Scientist: The surface this binder covers combines a helical face with nearby strands and loops, on a putative endonuclease from Bacteroidota.

The target sequence is: MACYFYILRSARLDKFYVGHTCEDLEERIRKHLSNHSGFTAKSKDWELVYHEEFSDKGAAYFRERTVKAWKSKKKINDLINSIG

The starting minibinder, 94 residues long, is: EEEIPFDHPPEEDAEGMGALIGLAARTVLRGDRSAAREMAAVLVETAKDSGMRRMMAALRRQFKSEREMRRFLRAMRRLASPEDAKKYQAMLNQ

Predicted starting complex, target first:
Amino acid sequence: MACYFYILRSARLDKFYVGHTCEDLEERIRKHLSNHSGFTAKSKDWELVYHEEFSDKGAAYFRERTVKAWKSKKKINDLINSIG
Amino acid sequence: EEEIPFDHPPEEDAEGMGALIGLAARTVLRGDRSAAREMAAVLVETAKDSGMRRMMAALRRQFKSEREMRRFLRAMRRLASPEDAKKYQAMLNQ
Repeated sequence: MACYFYILRSARLDKFYVGHTCEDLEERIRKHLSNHSGFTAKSKDWELVYHEEFSDKGAAYFRERTVKAWKSKKKINDLINSIG
Repeated sequence: EEEIPFDHPPEEDAEGMGALIGLAARTVLRGDRSAAREMAAVLVETAKDSGMRRMMAALRRQFKSEREMRRFLRAMRRLASPEDAKKYQAMLNQ
């Protein structure tokens, strides 16, 4: 089973969304873009800018919680640029 | 200075918390103390975000018995920083 940690960016809002999923990643992102509620409903320009694959939901969730704890746009940008 | 807002549906967080607890328990058993120490810190932050009641529910669902849960919490307390160890002690006092 493949799980993902992922980061979306909205240039319009100048914000990131950080999440994880064990669904197909493209389908998860499509749901964000079609959703009329929640954080990602605030804009239509969300783009996937980073992801990591895991074989375990716990590992993907751990990664999400770790990145959220940074509370740092700079560190998120550094992460995106280090692999991308 | 802008903080990144995160939105978690309550039930999805409960499943994620359970998976994280399970991973931490397996990591301790594997003897990977460095990774387990990192997970101990992240679990405390998760408890702060979700609240003690939801964290304790996730812990109780993850283990077969109170004894197994308490053994895990003591292991996490031993690995945690002095500050985070207080949070694990609060969990043990529940």

Colleague: The binder lays its N-terminal loop along the strands and sets its first two helices against the helical face. All structures and binding outcomes here are computed, not measured. Each round changes the best design so far, the incumbent, and is judged against it.

Scientist: Is F6L/D13P worth synthesizing for tighter binding?

Colleague: No, it is predicted to bind worse. The binder's loop residue F6 rests against target K68, and D13 in helix 1 grazes target Y61. The variant has no reliable pose. Proline may disturb the helix, but its effect can't be separated from the leucine's.

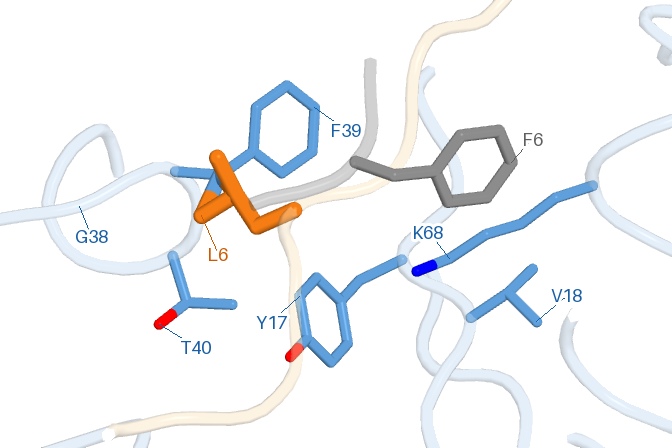
F6L, with the old side chain gray, the new one orange, and target residues including V18, F39 and K68 blue. In every panel, a dashed line is a polar contact in that particular model; only those that persist from model to model count as bonds in the text.

Scientist: What's the binding outcome of G16F/L23S?

Colleague: A large predicted reduction. In binder helix 1, G16 lies lightly against target K57 and Y61, while L23 covers target G58 and A59. The variant can't be placed with confidence. Serine may give up that hydrophobic cover, though the phenylalanine could also contribute.

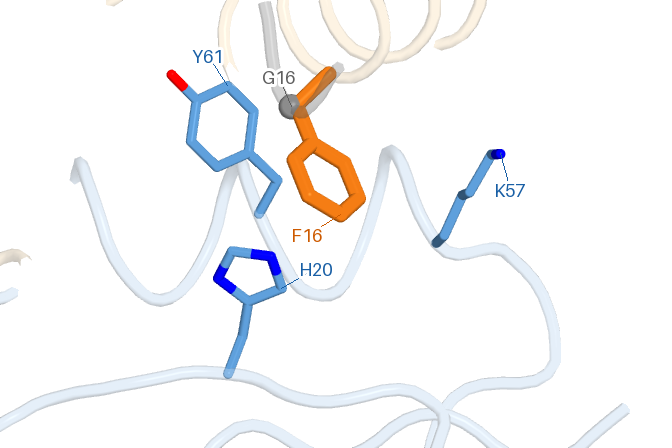
G16F beside target H20, K57 and Y61.

Scientist: Following E38G, how does the binder compare with the incumbent?

Colleague: It is expected to bind comparably, so the start stays. This helix 2 position only brushes target F62, before and after, which suggests that the glutamate contributes little.

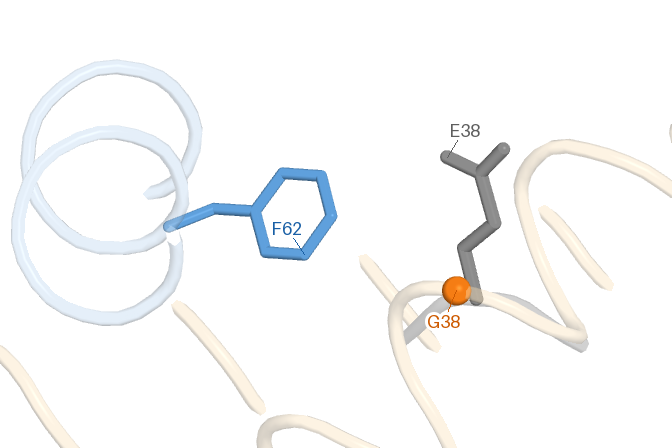
E38G near target F62.

Scientist: How does D13Y/L20I affect affinity?

Colleague: Predicted affinity falls sharply. In binder helix 1, D13 skims target Y61, and L20 sits against the rings of target Y61 and F62. No dependable pose emerges. Isoleucine branches close to the backbone and may fit those rings poorly, but this round doesn't isolate it.

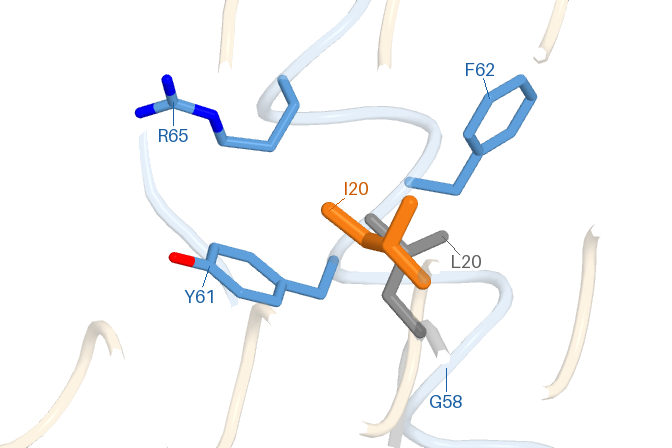
L20I with target G58, Y61, F62 and R65.

Scientist: Is F6S enhancing, neutral or detrimental?

Colleague: Enhancing, by prediction, and it becomes the incumbent. The phenylalanine leans on target K68, whereas serine meets target V18 and hydrogen-bonds to target E64. Backbone hydrogen bonds also appear from binder E2 to target K71 and from binder I4 to target K68. A small polar residue may let the whole loop settle closer.

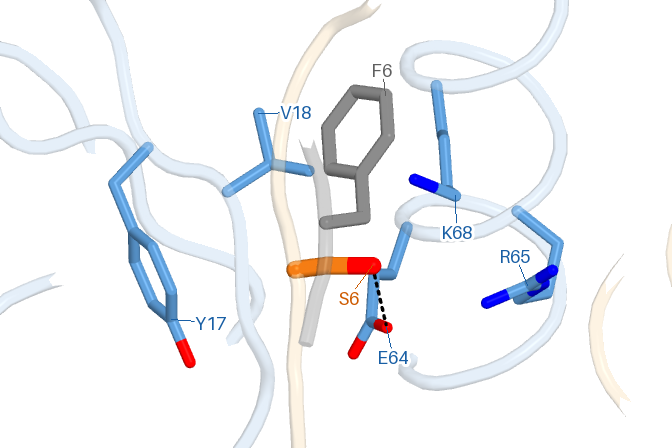
F6S among target V18, E64, R65 and K68.

Scientist: Does P5Y make the binder stickier?

Colleague: No, it is modelled as about equally sticky, so proline stays. Both residues touch target F39 and pair backbones with target V18. Tyrosine adds backbone pairing with target F16, but the loop loses its backbone bonds to target K71 and K68. The gains and losses may cancel.

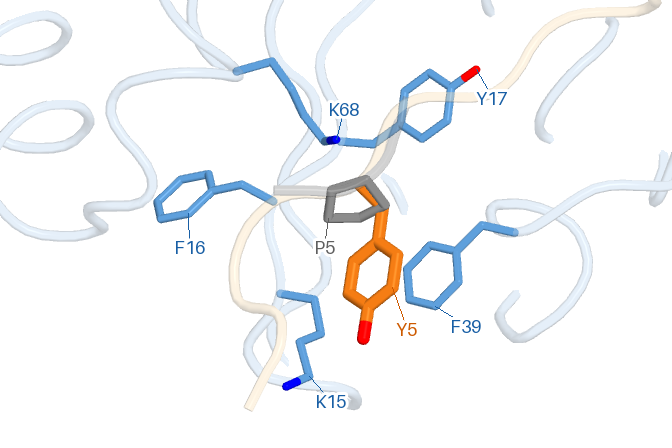
P5Y beside target K15, F16, Y17 and F39.

Scientist: Would M17V/V42K be worth making?

Colleague: No, predicted binding is far worse. M17 in binder helix 1 contacts target Y61, and V42 in helix 2 nestles among target F62, R65 and T66. The variant's placement is uncertain. Lysine would bring positive charge beside that arginine, and valine lacks methionine's reach, so either could hurt.

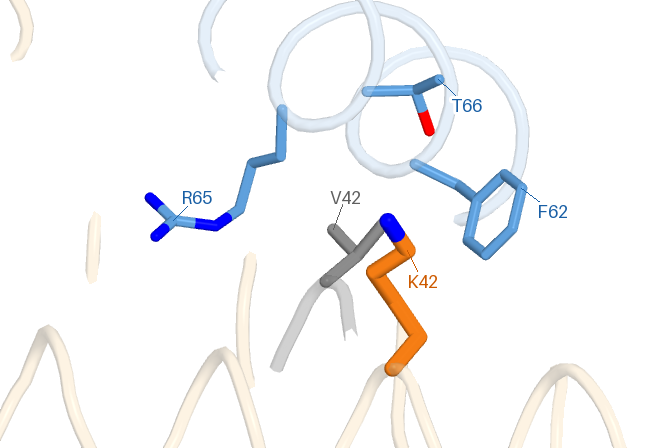
V42K with target F62, R65 and T66.

Scientist: What comes of G16W?

Colleague: No meaningful shift is predicted, and it isn't kept. Where glycine hardly reaches target K57 and Y61, tryptophan contacts both, plus target H20, T21 and C22. However, hydrogen bonds from binder D7 to target F39 and binder D13 to target Y61 disappear. The bulk seems to fit at its neighbors' expense.

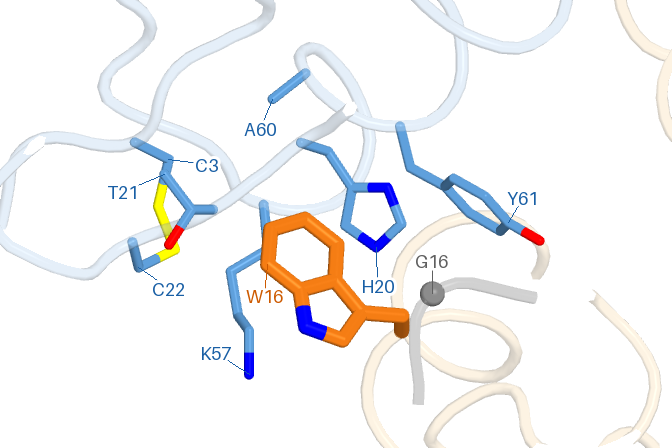
G16W among target H20, T21, C22, K57 and Y61.

Scientist: How does V42D compare with the incumbent?

Colleague: It is predicted to bind far worse. Aspartate keeps contact with target F62 and R65 and even forms a salt bridge with the arginine, but loses target T66. That bridge probably can't repay the cost of stripping water from a charge beside an aromatic ring.

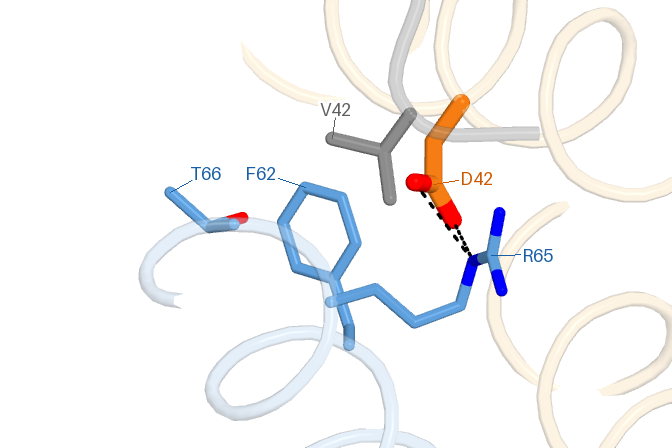
V42D with target F62, R65 and T66.

Scientist: What does M39V do to affinity?

Colleague: Computed affinity drops steeply. Either side chain in helix 2 touches target F62, so the local contacts don't explain it. Farther away, binder S6 and D7 lose hydrogen bonds to target E64, Y17 and F39. Perhaps the shorter, branched valine alters how the binder sits.

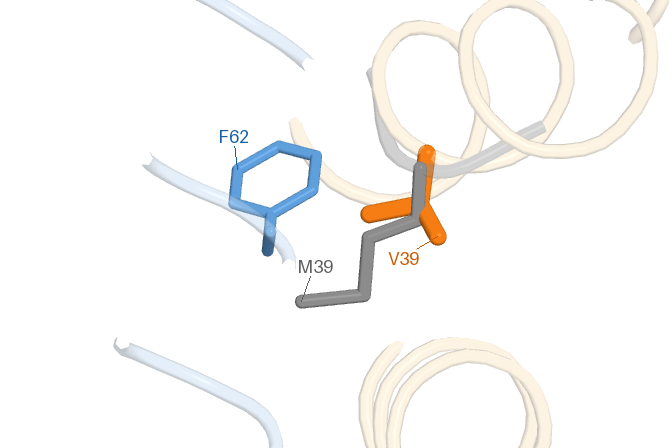
M39V beside target F62.

Scientist: How would you classify S50K?

Colleague: As enhancing in the prediction, and it joins F6S in the incumbent. Serine in helix 2 has no lasting target contact, and lysine lands near target R65, a like charge, which doesn't explain a gain. The benefit may be indirect: binder E3 gains a salt bridge to target K68, and binder S6 a hydrogen bond to target V18's backbone.

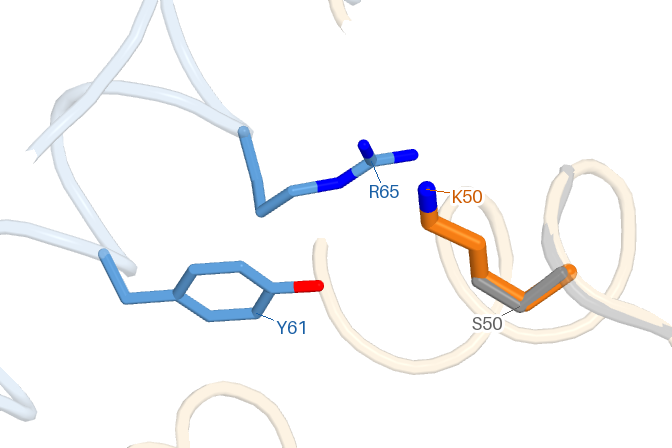
S50K near target Y61 and R65.

Scientist: Is the binder stickier with H8Y/K50V?

Colleague: No, it is expected to be much less sticky. The binder's loop residue H8 hydrogen-bonds to target R28 and E64, and binder K50 lies near target R65. Neither replacement holds a steady contact. Losing histidine's polar bonds is a plausible cause, but the favorable lysine goes too.

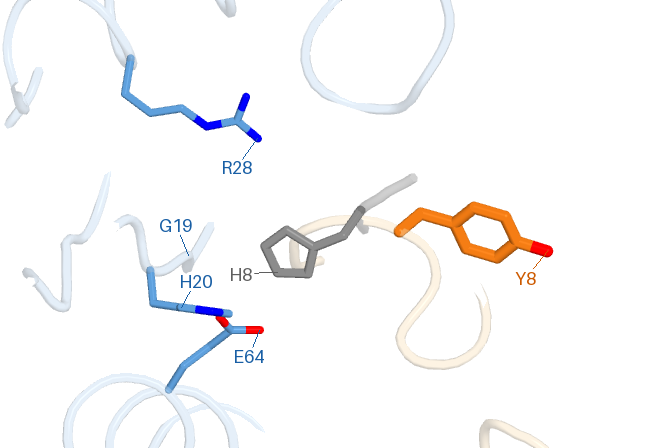
H8Y with target H20, R28 and E64.

Scientist: Does P5K/T46G merit synthesis?

Colleague: No, its modelled binding is weaker. Lysine keeps proline's backbone pairing with target V18 and adds target F16, while binder E2 loses its pairing with target K71. In helix 2, glycine removes threonine's hydrogen bond to target R65. The neutral P5Y shifts the loop similarly, so T46G is a suspect, though unproven.

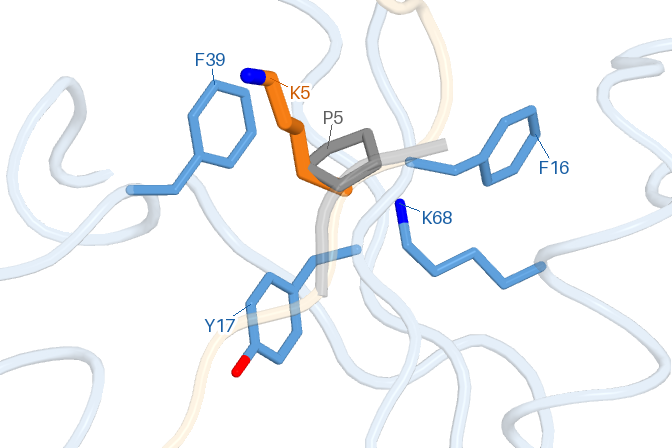
P5K beside target F16, Y17, F39 and K68.

Scientist: What's the outcome of L20V?

Colleague: A large reduction in predicted binding. Valine still meets target Y61 and F62 and adds target G58, while binder H8 loses its hydrogen bond to target R28. Touching the same residues needn't mean filling the same space, and leucine's longer shape probably fits better. That would also fit the round containing L20I.

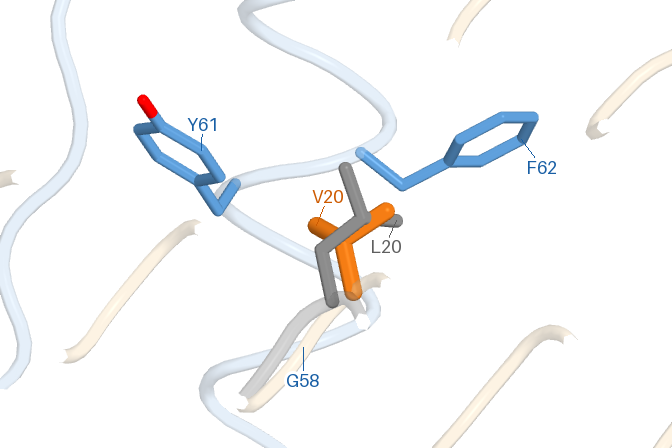
L20V with target G58, Y61 and F62.

Scientist: How does E45F stand against the incumbent?

Colleague: It is predicted to bind better and is carried forward. Glutamate in helix 2 makes only glancing contact with target R65, A69 and K71. Phenylalanine lies against target K68 and A69. Lysine's long hydrocarbon stem and alanine's methyl group plausibly suit a ring, even in this positively charged neighborhood.

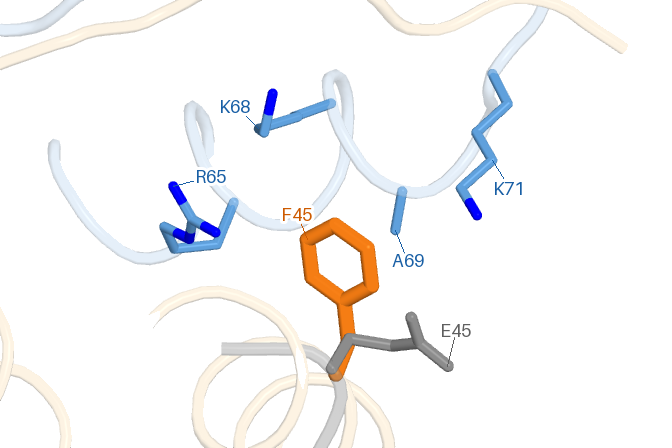
E45F among target R65, K68, A69 and K71.

Scientist: How do you evaluate A19T?

Colleague: Expected affinity decreases greatly. Alanine in helix 1 sits against target K57, whereas threonine only skims target K57 and G58. Binder M17 also loses target Y61, and binder L23 loses target A59. The added branch may push the helix off a close fit.

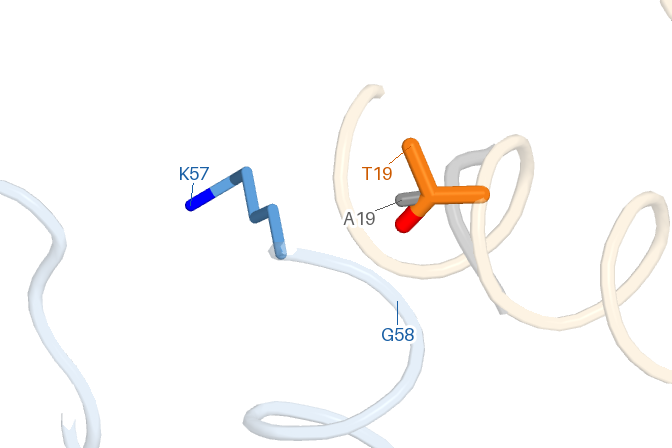
A19T beside target K57 and G58.

Scientist: Which class does D7E/T46I fall into?

Colleague: Detrimental, as modelled. In the loop, glutamate adds contact with target G38 and F39 but loses aspartate's side-chain hydrogen bond to target Y17. Isoleucine trades threonine's hydrogen bond to target R65 for simple packing. Either lost bond could matter.

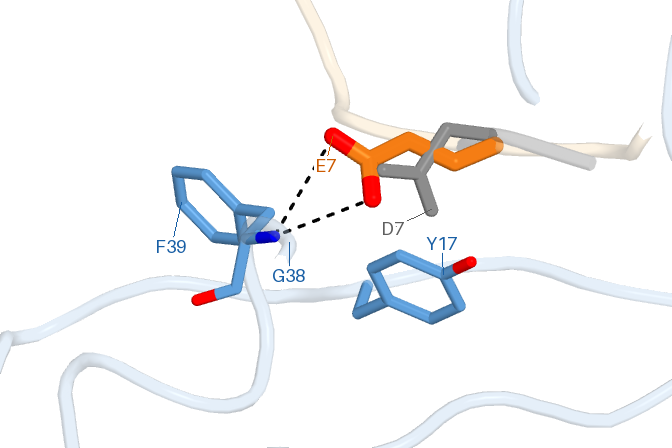
D7E with target Y17, G38 and F39.

Scientist: Does D13E/G16A make it stickier?

Colleague: Yes, it is predicted to be stickier, and both changes are kept. Both helix 1 positions go from scarcely meeting target Y61 to resting against it, and the longer glutamate also hydrogen-bonds to it. That may outweigh the like charge of nearby target E64, though neither change can take the credit alone.

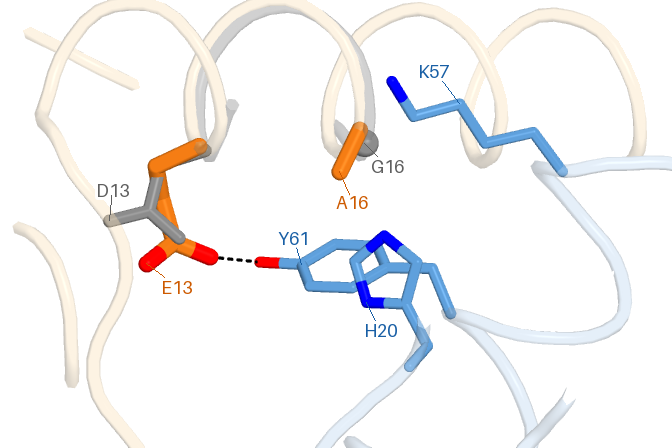
D13E/G16A beside target H20, K57 and Y61.

Scientist: Is I4T worth synthesizing?

Colleague: No, it is expected to bind worse. Isoleucine in the loop tucks against target V18, K71 and I76, with a backbone hydrogen bond to target K68. Threonine contacts target Y17 instead, and binder E2 and E3 lose their bonds to target K71 and K68. The loop seems to need a hydrophobic anchor.

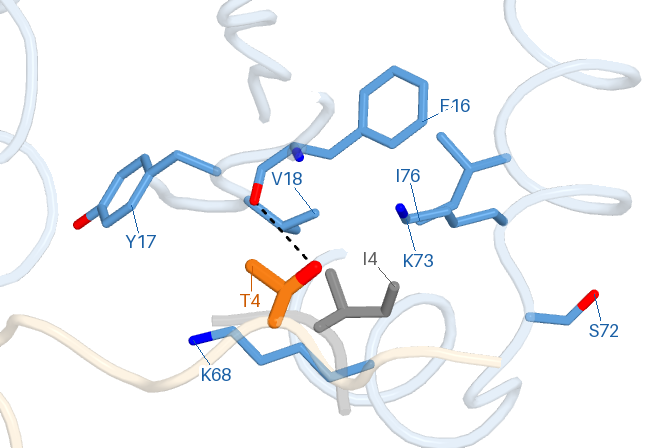
I4T among target Y17, V18, K68 and I76.

Scientist: Which design is best overall?

Colleague: The one carrying F6S/D13E/G16A/E45F/S50K. It is predicted to bind far better than the start, with a confidently modelled interface.

Its sequence is: EEEIPSDHPPEEEAEAMGALIGLAARTVLRGDRSAAREMAAVLVFTAKDKGMRRMMAALRRQFKSEREMRRFLRAMRRLASPEDAKKYQAMLNQ

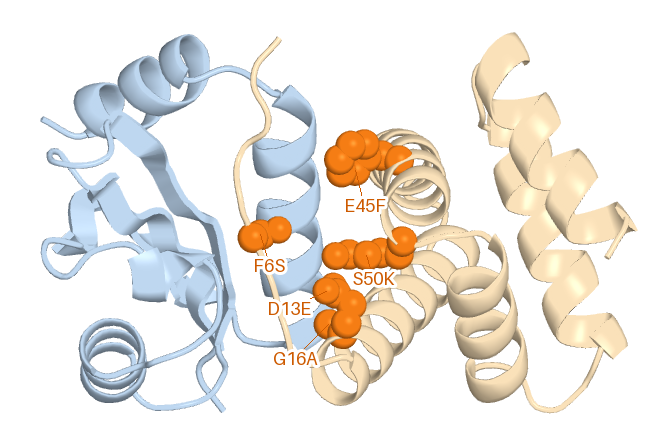
The final complex, with the target pale blue, the binder pale orange, and side chains that differ from the start as orange spheres.

Scientist: What does this target want from a binder?

Colleague: The predictions favor closely fitted nonpolar side chains on the helical face: binder A19 against target K57, and binder L20, M39 and V42 around target Y61 and F62. Single changes at each are very costly. They also favor binder F45 over target K68 and A69. Paired changes give weaker support to binder L23 over target G58 and A59, binder E13 and A16 at target Y61, and binder T46 bonding to target R65. Binder K50 helps for reasons that remain unclear.

In the binder's loop, they favor hydrophobic I4, small polar S6, backbone pairing with target V18, and probably the hydrogen bonds of binder D7 and H8. They argue against charge at binder position 42, and against side chains that branch near the backbone at 19, 20 and 39. Extra bulk at 5 or 16 brings no predicted gain by itself, so weigh each new contact against those it displaces.